Q: What is the target, and where is its site?

A: It is an ankyrin repeat protein from Rickettsia, possibly just one domain of it. The site is mostly helical, with adjoining loops.

Q: The target sequence is: MTTSNTGTRHPSYYASYAKITPKDYIISRLKALKAKIAKVNPMAIRDNKWSDLHIAVGSKEIKLVEALCNEKNINATDAKCRTPSELAILGHDLEIVKFLVQMGGKIGPNMYGWSAIHLAIKIGNV

The starting binder, a nanobody numbered sequentially along its chain, is: EVQLVESGGGVVQPGGSLRLSCVASRITDGIGSMAWYRQTPGNQRDWLATILKSGNKVYADSVKGRFTVSRDNAKNTVYLQMNSLRPEDTALYYCRDQRRNYWGQGTLVTVSS

How do they meet?

A: The binder's framework lies against target Y17, I20, P22 and F99. Its CDR2 reaches target M103, and its CDR3 meets the target stretch from E66 to K72. All structures and binding outcomes here are computational estimates, and none has been measured.

Q: The first candidate combines N56F in CDR2 with R99K in CDR3. N56 grazes target Q102, M103 and G104, while R99 rests on target N70 and the like-charged K72. What happens?

A: Predicted affinity decreases sharply. No reliable pose emerges, so neither replacement can be singled out.

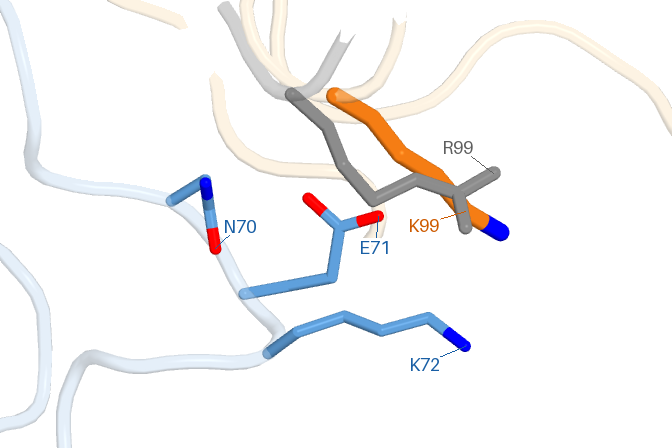
R99K overlaid on the parent's pose near target N70, E71 and K72, with the old side chain gray, the new one orange and target residues blue. Throughout, dashed lines are the polar contacts of just the one model drawn; a bond that most other predictions lack is treated as absent in the text.

Q: What about R99S, removing that positive charge beside target K72?

A: It ranks about level, so the parent stays. Serine hydrogen-bonds to target E71. Arginine seems dispensable here, which casts some suspicion on N56F in the previous pair.

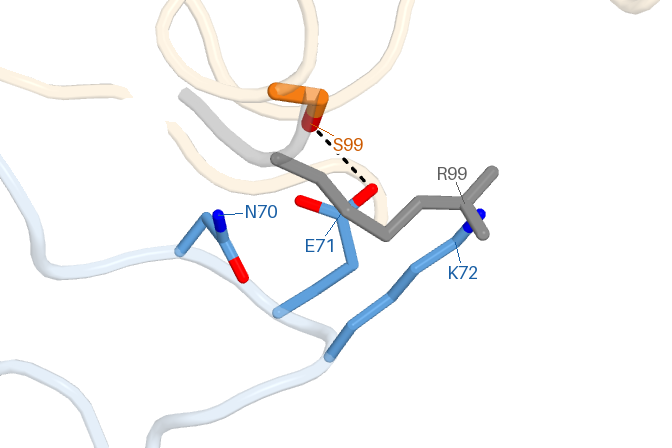
R99S beside target N70, E71 and K72.

Q: Next come K57T and Q98F. K57 in CDR2 brushes target Q102, and Q98 in CDR3 hydrogen-bonds to the backbone of target E66 and C69.

A: This pair is expected to enhance affinity and becomes the parent. T57 has no steady contact, but F98 packs against target C69, N70, E71 and M103, with a backbone-to-backbone hydrogen bond to E71. The pose shifts: binder S33 loses its contacts with target N70 and E71, while framework Y37, Q39 and R45 gain hydrogen bonds to the target backbone. Burying the ring plausibly helps, though the two replacements are not separated.

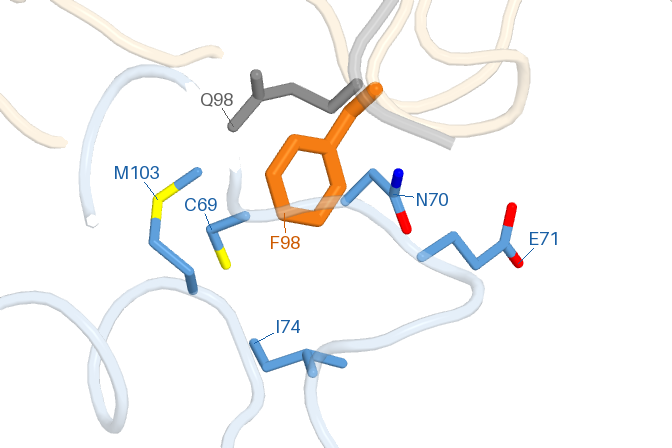
Q98F near target C69, N70, E71 and M103, with the old binder overlaid on the new pose.

Q: R96 in CDR3 now hydrogen-bonds to the target backbone from E66 through C69. How does R96S fare?

A: It ranks far lower, with no dependable pose. Arginine can donate hydrogen bonds to several carbonyls where this target helix ends, and serine is probably too short to do so.

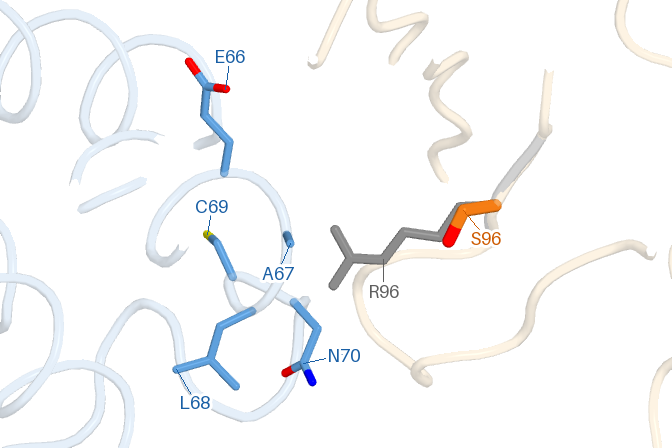
R96S overlaid on the parent's pose, by target E66 to N70.

Q: And R96H at that same backbone site, together with T50D? T50 in CDR2 packs against target M103.

A: The candidate is greatly inferior by the score, and its placement is uncertain. Histidine lacks arginine's reach, and aspartate puts a charge beside a nonpolar methionine. Either could be responsible.

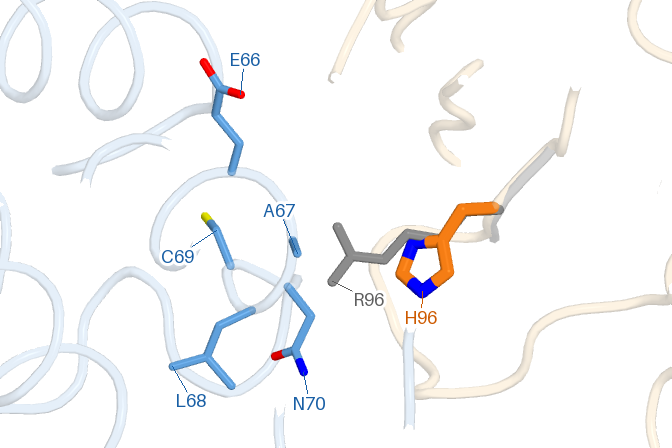
R96H overlaid on the parent's pose, by target E66 to N70.

Q: Take T50Y with K53Y, both in CDR2. T50 touches target M103, and K53 forms a salt bridge with target E71.

A: Together they are predicted to diminish binding greatly. No clear pose results. Crowding near the methionine and loss of the salt bridge are both possible causes.

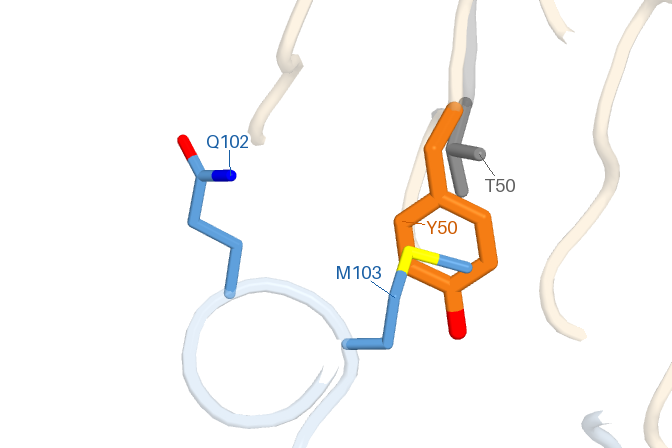
T50Y overlaid on the parent's pose, near target Q102 and M103.

Q: What of L52S with F98S? L52 in CDR2 only skims target Q102, whereas F98 sits against target C69 to E71 and M103.

A: Predicted affinity decreases steeply, and the binder finds no settled position. Losing the ring's packing is a likely cause, but L52S may contribute.

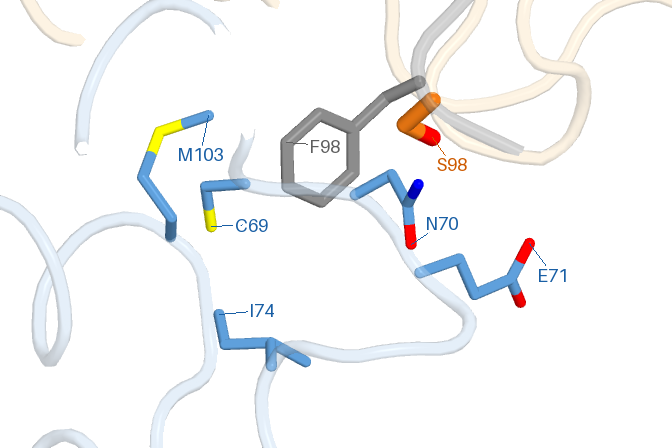
F98S overlaid on the parent's pose, near target C69, N70, E71 and M103.

Q: Now R96S with R99P. R96 bonds to the target backbone, and R99 in this parent makes a salt bridge with target E71.

A: This ranks much lower, without a trustworthy pose. R96S does that alone, so little can be learned about the proline.

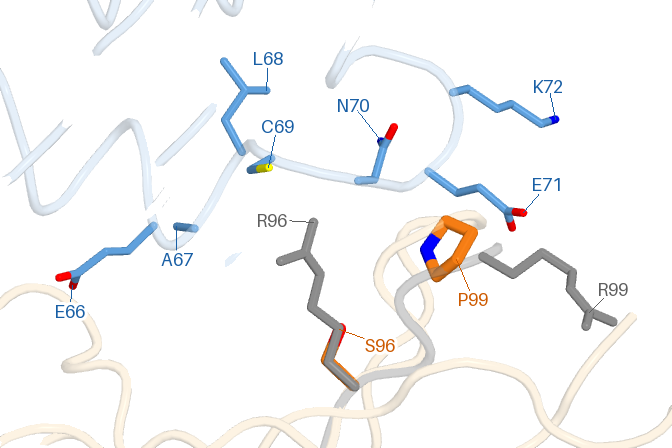
R96S and R99P overlaid on the parent's pose, along target E66 to K72.

Q: How about F98E alone, exchanging the ring by target M103 and E71 for an acid?

A: It is expected to reduce affinity severely. The pose is unresolved, but a carboxylate would probably pack poorly on methionine and be repelled by target E71.

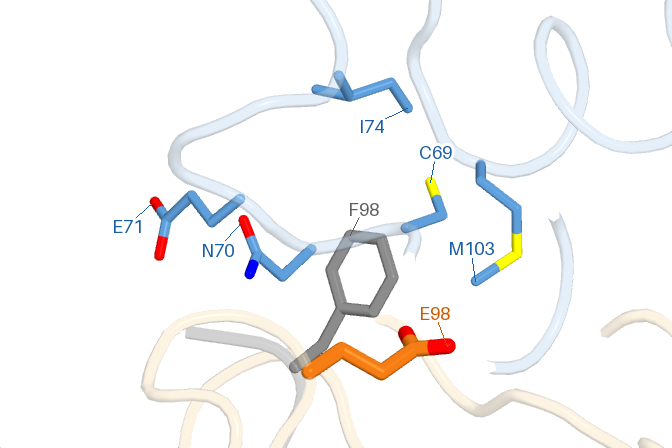
F98E overlaid on the parent's pose, near target C69, N70, E71 and M103.

Q: N101 in CDR3 makes only faint contact with target A67 and N70. What does N101D do?

A: Predicted affinity increases, and this becomes the parent. D101 just grazes target N70. The pose shifts, bringing binder Q44 onto target Y25, while binder R45 loses its contacts with target I20 and Y25, and binder Y94 leaves target P22. These contacts do not readily explain the gain.

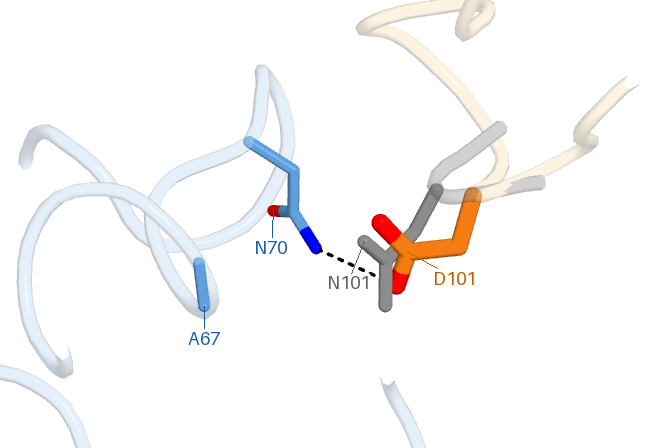
N101D near target A67 and N70.

Q: Consider T50V with F98H. Both old residues touch target M103, and F98 also covers target C69 to E71.

A: The pair is far inferior by the score. V50 still meets the methionine, but H98 keeps only target N70. The smaller, more polar ring seems to fill the site poorly, although valine's share is unknown.

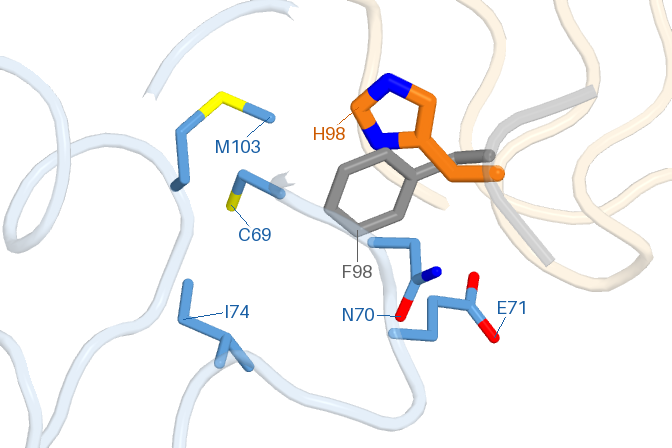
F98H near target C69, N70, E71 and M103.

Q: And F98D by itself, against those same target residues?

A: It is predicted to diminish binding drastically, leaving no credible pose. As with glutamate, lost packing and a negative charge near target E71 are the likely reasons.

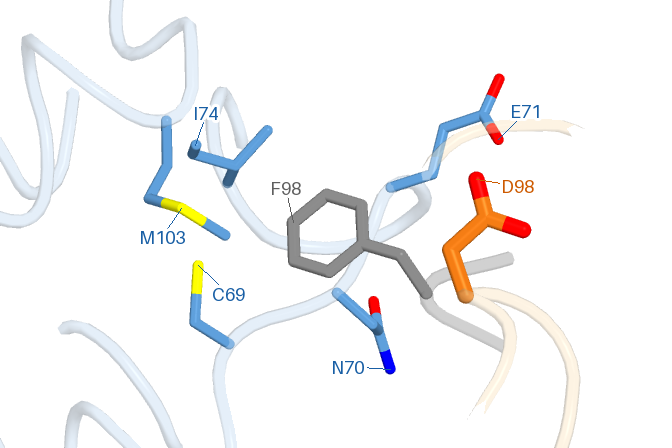
F98D overlaid on the parent's pose, near target C69, N70, E71 and M103.

Q: D101 hardly reaches target N70. What happens with D101W?

A: The candidate ranks far lower, and its pose is uncertain. Little contact need not mean spare room: tryptophan may crowd the interface or reshape CDR3.

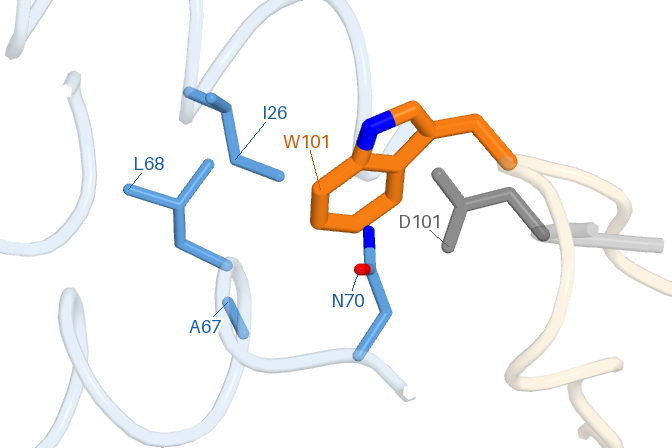
D101W near target I26, A67, L68 and N70.

Q: What about T50M alone, lengthening the side chain that rests on target M103?

A: Predicted affinity decreases greatly. M50 still touches that methionine, but the pose shifts, suggesting that the longer chain does not fit the parent's arrangement.

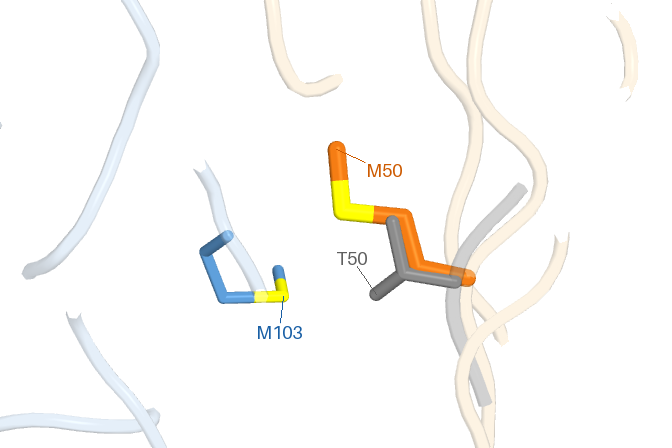
T50M beside target M103.

Q: Next is F98A with D101N. F98 packs on target C69 to E71 and M103, and D101 lightly touches target N70.

A: They are expected to reduce affinity substantially, and no firm pose appears. Earlier parents dock with N101, so removing the ring is probably the larger problem.

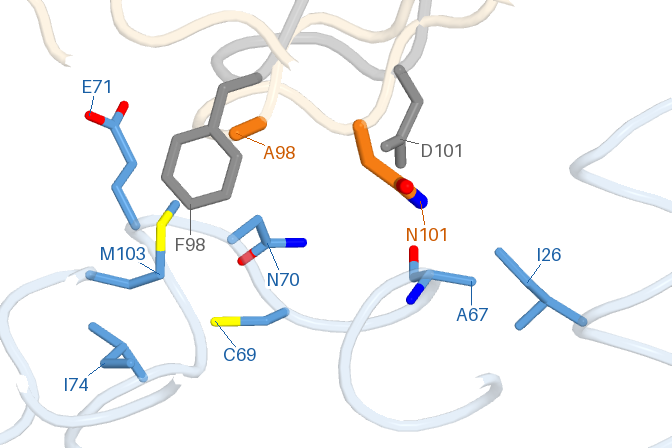
F98A and D101N near target A67, C69, N70, E71 and M103.

Q: In the current parent, K53 has no steady target contact. How does K53S compare?

A: It is superior by the score and is carried forward. S53 has no steady contact either. Elsewhere, binder L52 gains packing on target M103, and binder Q105 gains a backbone hydrogen bond to target Y14 as binder L108 leaves that tyrosine. Any benefit seems indirect, perhaps from CDR2 settling differently.

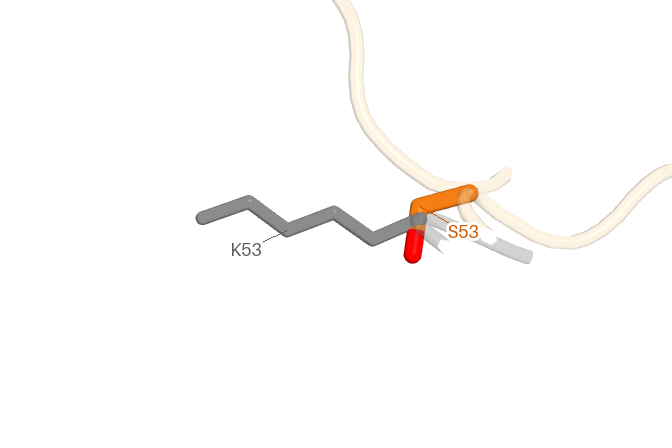
K53S, with no target residue close enough to be drawn.

Q: What about T50V with F98T, altering both of those contacts with target M103?

A: This ranks much lower. V50 keeps its contact, and T98 retains target N70 and the backbone bond to target E71, but loses target C69 and M103. Binder S33 also gains a backbone bond to E71. Such bonds apparently cannot make up for the ring, though T50V again is not isolated.

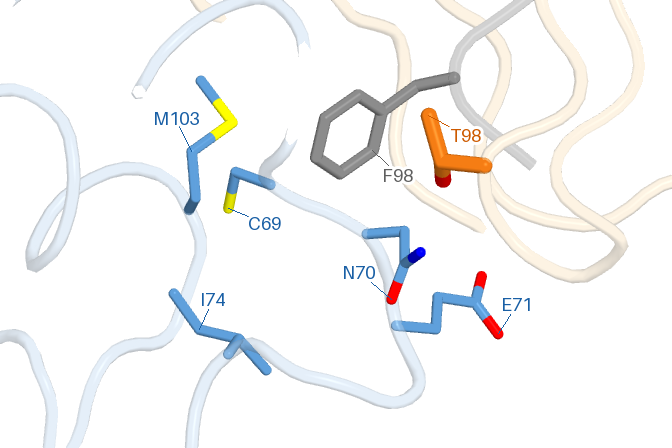
F98T near target C69, N70, E71 and M103.

Q: And F98K, putting a positive charge in place of the ring by target E71 and M103?

A: It is predicted to diminish binding heavily. Lysine forms a salt bridge with target E66 and hydrogen-bonds to the backbone of target E66 and C69. However, the ring's packing is gone and the pose shifts, breaking the bond from binder R96 to target C69 and the salt bridge from binder D61 to target K98. The new polar contacts evidently do not compensate.

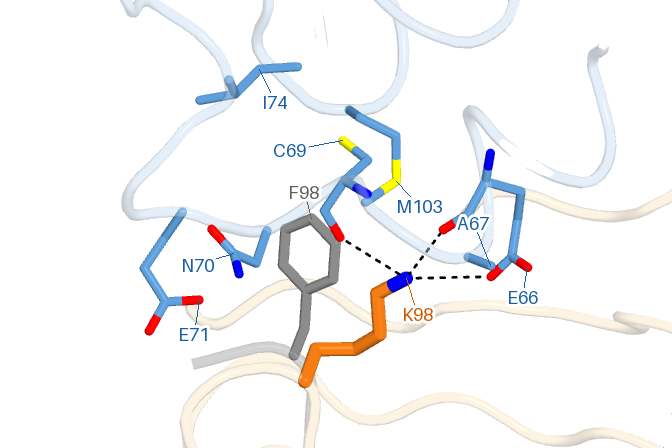
F98K near target E66, C69, E71 and M103.

Q: R99 packs on target E71 and forms a salt bridge with it. What does R99K do alone?

A: Predicted affinity is essentially unchanged, and the parent stays. Lysine keeps the packing without the salt bridge, which therefore seems to matter little. This again points toward N56F in the first candidate, although that had a different parent.

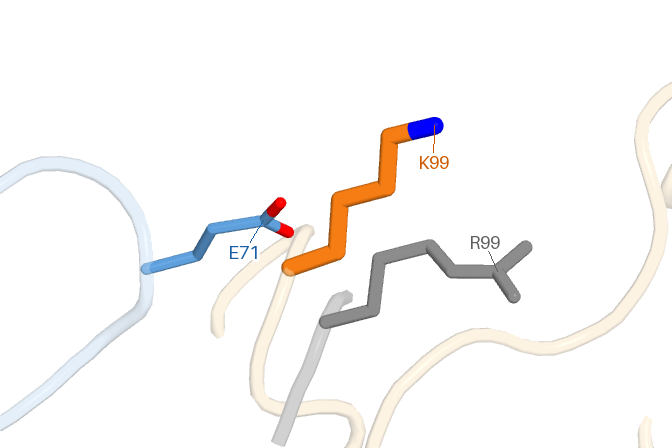
R99K beside target E71.

Q: Which design is best overall?

A: The one carrying K53S, K57T, Q98F and N101D. It ranks far higher than the start, and its interface is predicted with confidence.

Its sequence is: EVQLVESGGGVVQPGGSLRLSCVASRITDGIGSMAWYRQTPGNQRDWLATILSSGNTVYADSVKGRFTVSRDNAKNTVYLQMNSLRPEDTALYYCRDFRRDYWGQGTLVTVSS

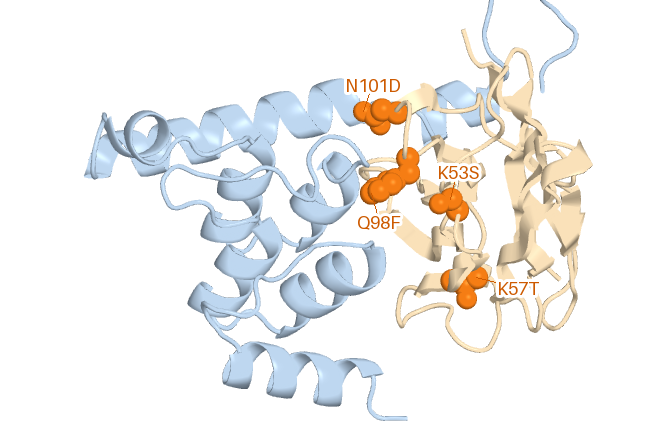
The final complex, with the target pale blue, the binder pale orange and side chains that differ from the start as orange spheres.

Q: What does this target want from a binder?

A: The predictions favor two CDR3 anchors: arginine at 96, bonding to the backbone of target A67 and C69, and phenylalanine at 98, packing between target M103 and the C69 to E71 loop. They favor compact threonine at binder 50 against target M103, aspartate at binder 101 and serine at binder 53, the last two for unclear reasons. Binder 99 is more permissive, tolerating serine or lysine in the parents where each is tried alone.

The framework supplies much of the remaining modelled interface, though no replacement tests it. Binder Q39, P41, L92 and L108 meet target Y17, binder W47 packs on target E66 and F99, and binder D46 and D61 pair with target K63 and K98 respectively.

The predictions argue against shortening binder R96, exchanging binder F98 for a small, polar or charged residue, and adding bulk at binder 50 or 101.